# Binding a basic, partly greasy sheet on ribosomal protein uL22

The site on uL22, a large ribosomal subunit protein from Gloeobacter violaceus, posed a mixed chemical problem. Its β-strands carry arginines and lysines beside aromatic and aliphatic side chains, so a binder had to cover nonpolar surface without leaving charges or backbone groups buried and unpaired.

Target sequence: MADEVKAVARFIRMSPFKVRRILDQIRGRSYQDALIILQFMPHAATEPIKKVLESAAANAEHNFSLDRRALVVSTAFADGGPVLKRFRAGDRGRARPVRKRTSHITVAVRSTSEVE

Starting minibinder, 94 residues: PTIEELVDMIVAAALAGDKKKIMKLARQLWKKADDDQEALRAQDKAVEKVVEKTDDEKILNRLRRVLLRAAKEGLKGPNVVVVLFPVPGDDDDQ

Folding the sequences together gives this model.
Amino acid sequence: MADEVKAVARFIRMSPFKVRRILDQIRGRSYQDALIILQFMPHAATEPIKKVLESAAANAEHNFSLDRRALVVSTAFADGGPVLKRFRAGDRGRARPVRKRTSHITVAVRSTSEVE
Amino acid sequence: PTIEELVDMIVAAALAGDKKKIMKLARQLWKKADDDQEALRAQDKAVEKVVEKTDDEKILNRLRRVLLRAAKEGLKGPNVVVVLFPVPGDDDDQ
């Protein structure tokens, strides 16, 4: 019987849509395959996702004595965080609003090795 | 105090630049919340309310850093960890 072991990153300054596209590629994959997939993606958004994935695996290994080789990404999702408003100078006295989206990233792993 | 009152107090402390008070109030928020999701939603609401009142990145980044630390303490149990990333734009605490 295996419980999920997860890691959460909050307030990541990236659009949830971009993050979700990457998370879709690793959901259901083995931990090792997910790392390989992330290494081949040339997007800046992969770095926070890789860190979250590695942290979930480290939690599983250190606190639950699970084997990283037997881990699968069982849950991967992003929530929209607060939208940050910015203003930048426009043409001579006109302010232009700029919205900066944030994301909260959750990645969970589960062991595929069950012992009865 | 209610969760909504704590959120408002956190907003006031953030605008005043009182990092220690933000942390104290955030810990109270985590104790008051019925579950982790209520506390996390309340933290998001606090950030949203500060965004409504100021565009100062230093204030916003300080608030987010403190709320991340409070979430790390408040998410109890061995099966979850909080990943801390550097928050851009401010002088960090050591």

All structures and effects described here came from computational prediction, and none was measured.

In the starting model, the binder's third and fourth helices lay across the target's Arg10, Phe11, Pro82 and Leu84. A short binder strand paired with the target backbone at Lys6 and Val8, and the tail beyond it ran toward the target's Arg13.

## L40F and P88W

The first mutant, L40F with P88W, was predicted to bind more tightly than the start. In helix 3, Phe40 kept leucine's packing and backbone hydrogen bond with target Arg10. In the tail, proline had reached only target Arg13, whereas tryptophan also met Phe11, Leu84 and Thr102. A close approach between the positive charges of binder Arg64 and target Arg13 disappeared too. The broad indole was a plausible contributor, but the swaps were not separated. Both entered the parent sequence.

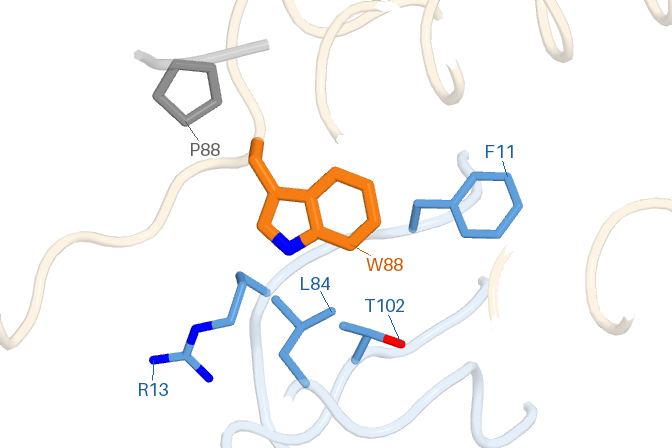
P88W near target Phe11, Arg13, Leu84 and Thr102, with the old binder laid onto the new pose, the old side chain gray, the new one orange and target residues blue. Throughout, dashed lines are the polar contacts of just the one model drawn; a bond that most other predictions lack is treated as absent in the text.

## D44L and N79L

Together, D44L and N79L were predicted to be strongly deleterious. Binder Asp44, in helix 3, had formed a salt bridge with target Arg10 and a hydrogen bond to His104, while the binder's loop residue Asn79 had paired backbones with target Lys6. Leucine can replace neither of the carboxylate's bonds, but the mutant could not be placed reliably, so the blame remained unassigned.

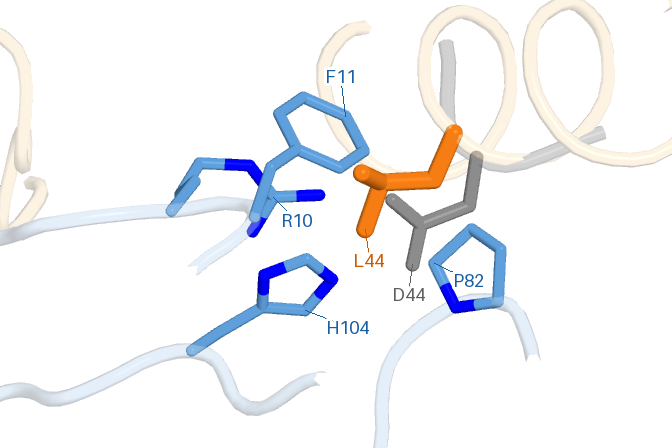
D44L laid onto the parent pose, near target Arg10, Phe11, Pro82 and His104.

## D44L and D92Y

Pairing D44L with D92Y also gave much weaker predicted binding than the parent sequence. Asp92 in the binder's tail had made a salt bridge with target Arg13, so both swaps took an acid away from a target arginine. No dependable complex emerged. The recurrence of D44L cast suspicion on it without isolating it.

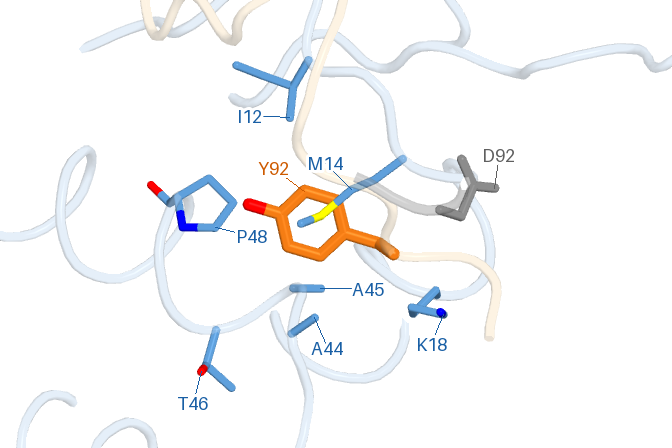
D92Y laid onto the parent pose, with target residues including Ile12, Met14, Lys18 and Pro48.

## W88Q

The single swap W88Q was predicted to be deleterious. Where tryptophan had spread over target Phe11, Arg13, Leu84 and Thr102, glutamine only grazed Ile12 and Arg13. New packing between binder Asp55 and target Phe87 did not compensate. This suggested that the large aromatic surface was useful in itself, and Trp88 stayed.

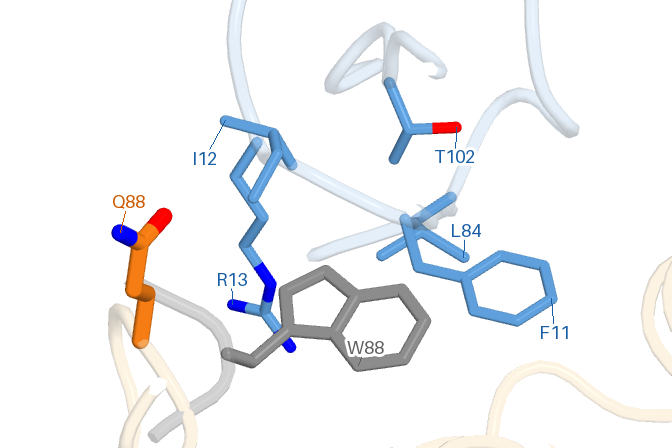
W88Q beside target Phe11, Ile12, Arg13, Leu84 and Thr102.

## P78V

With P78V, in the loop before the binder's strand, predicted binding weakened. Proline had rested against target Asn63 and Phe64, its backbone hydrogen-bonded to Asn59. Valine lay instead against target Lys6, Ala7 and Val8, and binder Val83 lost contact with target Ala9. The rigid ring may have held the loop against the target helix, and proline was retained.

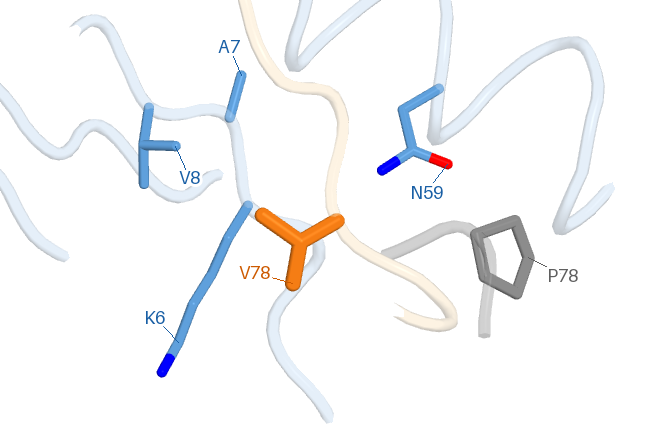
P78V with the old binder laid onto the new pose, near target Lys6, Ala7, Val8 and Asn59.

## D44Y and D90Q

The mutant carrying D44Y and D90Q was predicted to bind far more weakly. Binder Asp90 had lain against target Arg13, and Asp44 had linked the target's Arg10 and His104. Tyrosine can hydrogen-bond, but it is bulky and uncharged. Losing negative charge beside a basic surface was a reasonable explanation, although there was no trustworthy arrangement to inspect.

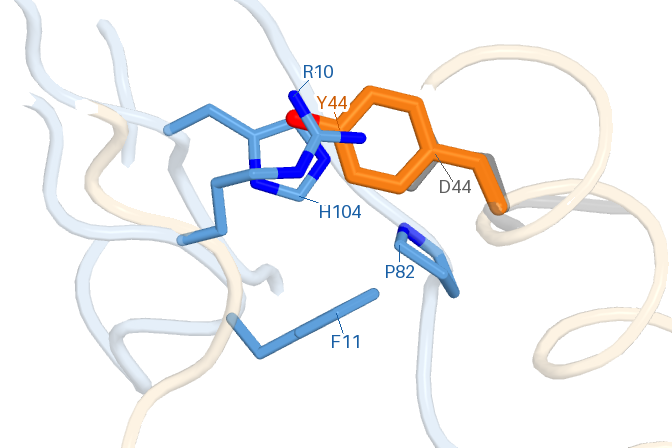
D44Y laid onto the parent pose, near target Arg10, Phe11, Pro82 and His104.

## L68N

In helix 4, L68N was predicted to be neutral. Leucine had packed against target Arg10 and Phe11, which the polar asparagine hardly reached. Elsewhere, binder Asp91 picked up target Met14, while binder Val83 let go of target Ala9. Either the leucine contributed little or the changes offset each other. The parent sequence kept Leu68.

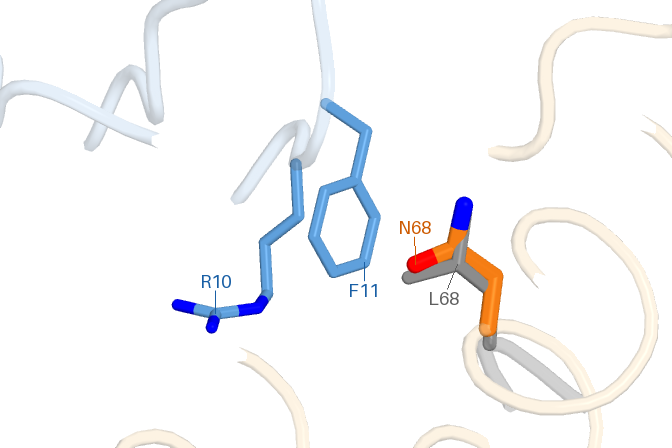
L68N next to target Arg10 and Phe11.

## D44K and V81W

Combining D44K with V81W was predicted to be severely deleterious. Lysine put a positive charge where the binder's aspartate had paired with target Arg10. Binder Val81 had been central to the strand pairing, bonding through its backbone to target Lys6 and Val8 and packing against Ala7 and Asn59. Repulsion, crowding by tryptophan or both could explain why the model found no convincing placement.

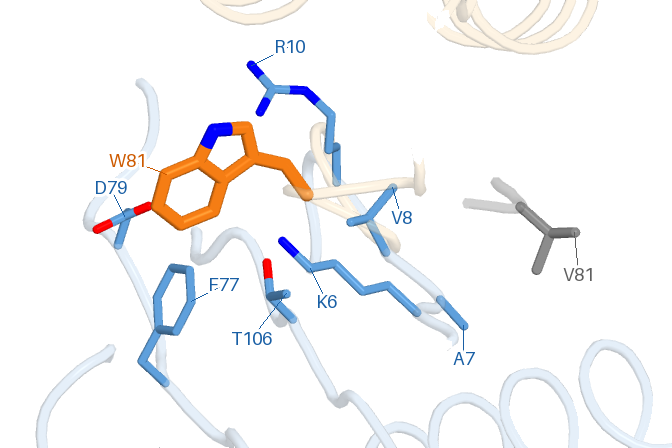
V81W laid onto the parent pose, with target residues including Lys6, Ala7, Val8 and Arg10.

## L75V and V80L

The pair L75V and V80L was predicted to be beneficial. Binder position 75, in a loop, had no persistent target contact with either side chain. On the strand, Val80 had touched only target Lys6, and the longer leucine covered Ala7 and Val8 as well, although binder Leu68 slipped off target Arg10. The wider packing offered an explanation, but an indirect effect of L75V could not be excluded. Both swaps were carried forward.

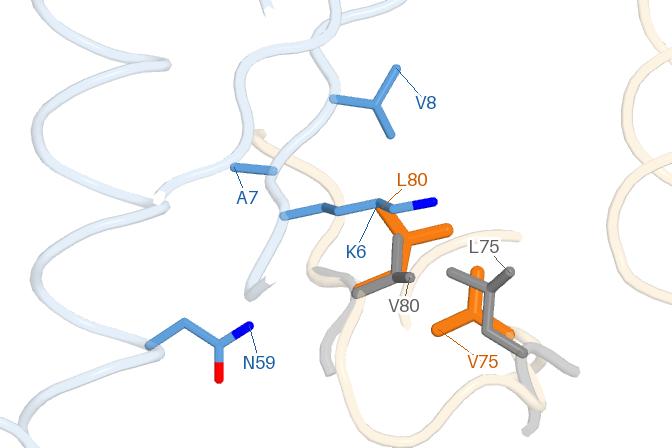
V80L and L75V with target Lys6, Ala7, Val8 and Asn59.

## R64I

Predicted binding tightened with R64I, in helix 4. Both side chains packed against target Phe11, and binder Asp55 gained contact with target Phe87. Isoleucine probably made a good nonpolar partner for the ring while removing a positive charge near the target's arginines. It joined the parent sequence.

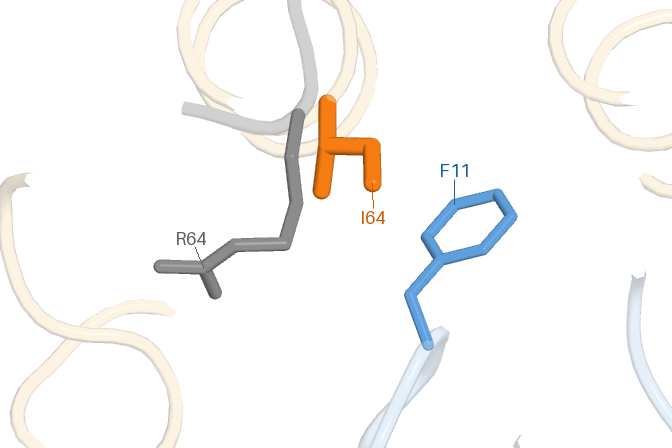
R64I against target Phe11.

## G77D

The loop swap G77D was predicted to be beneficial. Glycine had made no lasting contact, whereas aspartate formed a salt bridge with target Lys6. Farther off, binder Glu52 gained a salt bridge with target Lys85, and binder Trp88 lost its packing against target Arg13. The added charge pairing apparently outweighed that loss, and Asp77 was kept.

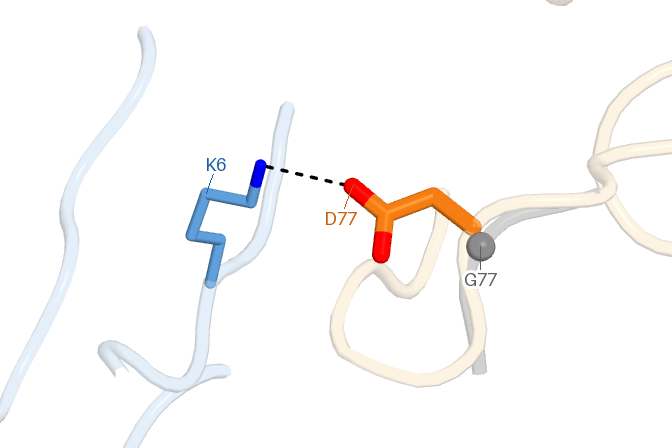
G77D beside target Lys6.

## L80F

The L80F mutant was predicted to bind more weakly than the updated parent sequence. Phenylalanine still met target Lys6 and Val8 but lost Ala7. The salt bridges from binder Glu52 and Asp77 also went, as did a hydrogen bond from binder Asn79 to the backbone of target Glu4. The rigid ring seemed to fit this stretch of strand less well than leucine, disturbing its polar neighbors.

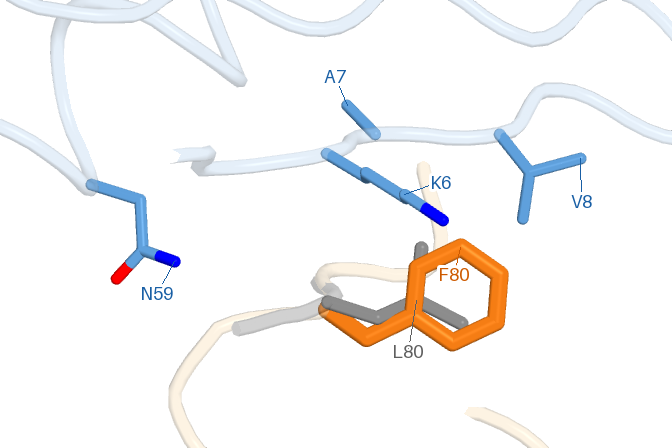
L80F near target Lys6, Ala7, Val8 and Asn59.

## V82P

Farther along the binder's strand, V82P was predicted to be deleterious. Valine had packed against target Val8, which proline scarcely brushed. Binder Glu52 lost its salt bridge with target Lys85, and binder Asn79 its bond to target Glu4. Proline lacks an amide hydrogen and restricts the backbone, so it may have distorted the strand as well as thinning the packing.

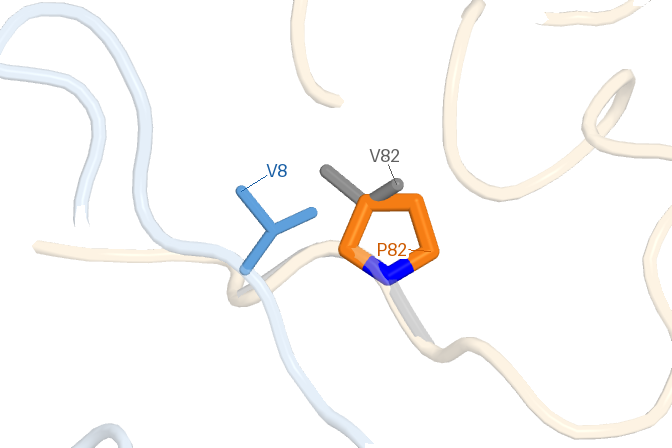
V82P beside target Val8.

## D55V

The swap D55V, in the loop between helices 3 and 4, was predicted to weaken binding greatly. Aspartate had made only a glancing contact with target Phe87, yet the mutant had no reliable bound arrangement. The contacts did not explain so large an effect, though the aspartate may have supported the binder's own turn.

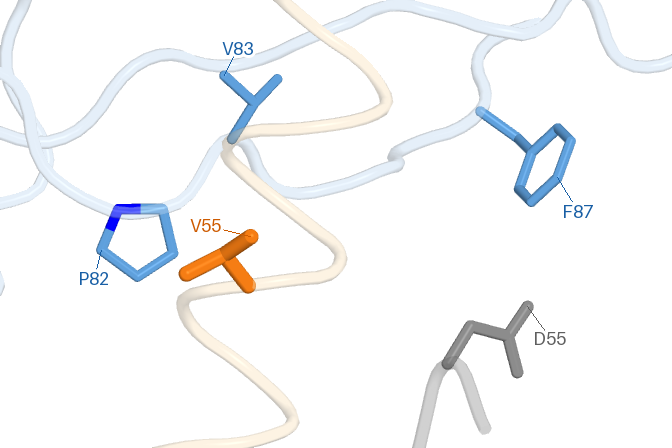
D55V laid onto the parent pose, near target Pro82, Val83 and Phe87.

## N79S

The predicted effect of N79S was neutral. Serine preserved the loop's backbone hydrogen bonds to target Lys6 and Asn59 but gave up the side-chain bond to Glu4, and binder Val82 lost its packing against target Val8. The main chain appeared to do most of the work at this position. The swap was not adopted.

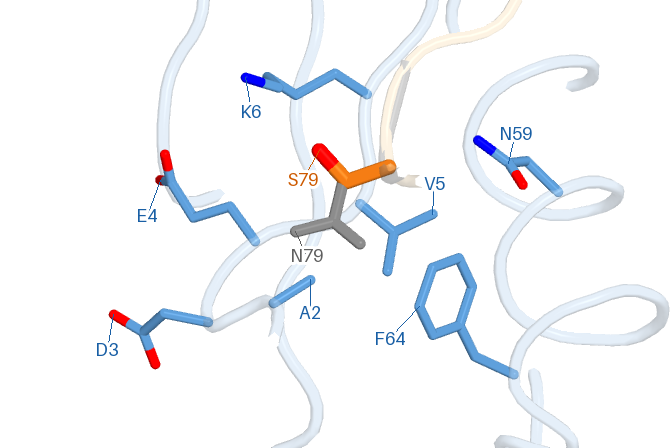
N79S with target residues including Glu4, Lys6, Asn59 and Phe64.

## Q43H

In helix 3, Q43H left predicted binding essentially unchanged. Glutamine and histidine both sat at the fringe of target Arg10 and Phe11, so there was probably little to gain or lose. Binder Val82 again came away from target Val8 without evident cost. The parent sequence kept Gln43.

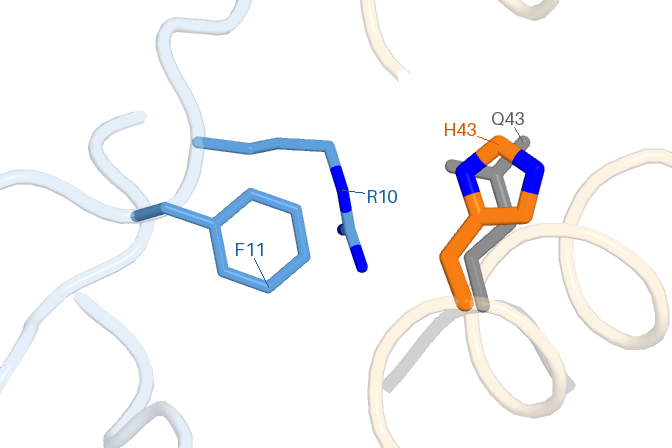
Q43H near target Arg10 and Phe11.

## F40Q

The F40Q mutant was predicted to bind more weakly. Glutamine still lay against target Arg10, but the backbone hydrogen bond to that residue was lost, along with the salt bridge from binder Glu52 to target Lys85. Both leucine and phenylalanine had supported the hydrogen bond, so a hydrophobic side chain may help seat this part of helix 3. Phe40 stayed.

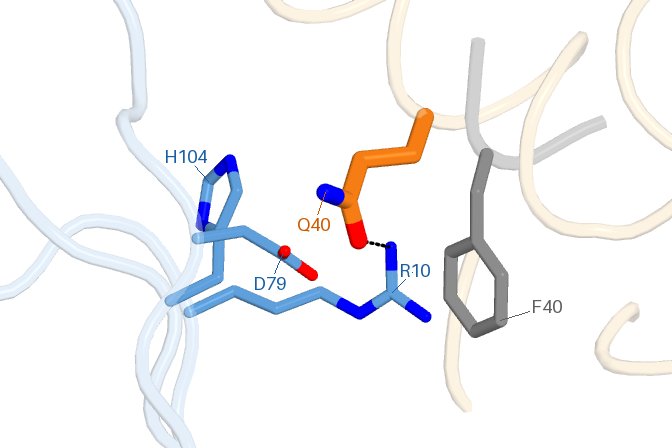
F40Q beside target Arg10, Asp79 and His104.

## L40F, R64I, L75V, G77D, V80L and P88W combined

The highest-ranked design carried these six swaps. Its interface was modelled with confidence, and it was predicted to bind far more tightly than the start.

Final sequence: PTIEELVDMIVAAALAGDKKKIMKLARQLWKKADDDQEAFRAQDKAVEKVVEKTDDEKILNRLIRVLLRAAKEGVKDPNLVVVLFPVWGDDDDQ

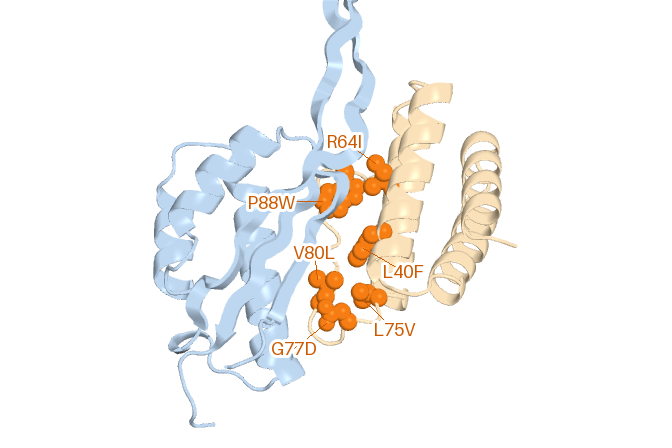
The whole final complex, with the target pale blue, the binder pale orange and side chains that differ from the start as orange spheres.

The predictions favored a binder that extended the target's sheet, with the backbone of binder positions 79, 81 and 83 bonded to target Lys6 and Val8. Aliphatic side chains suited this segment, notably Leu80 and Val82, and proline was preferred to valine at position 78. Beyond it, binder Phe85 packed against target Ile12, Pro48 and Lys51. A large aromatic was favored at binder position 88, although by the final model it rested only against target Ile12.

On the helices, the favored pattern was a hydrophobic residue at binder position 40 beside target Arg10, and isoleucine rather than arginine at position 64 against target Phe11. Acids met the surrounding positive charges: binder Asp44, Glu52 and Asp77 paired with target Arg10, Lys85 and Lys6 respectively, and binder Glu57 with target Arg13 and Arg86. Every mutant lacking Asp44 fared far worse, though each carried a second swap.

Binder positions 43, 68 and 79 tolerated the polar replacements tried. The predictions argued against proline or bulky aromatics in the binder's strand, glutamine in place of Phe40 or Trp88, valine in place of Asp55, and the removal of acids that face the target's arginines.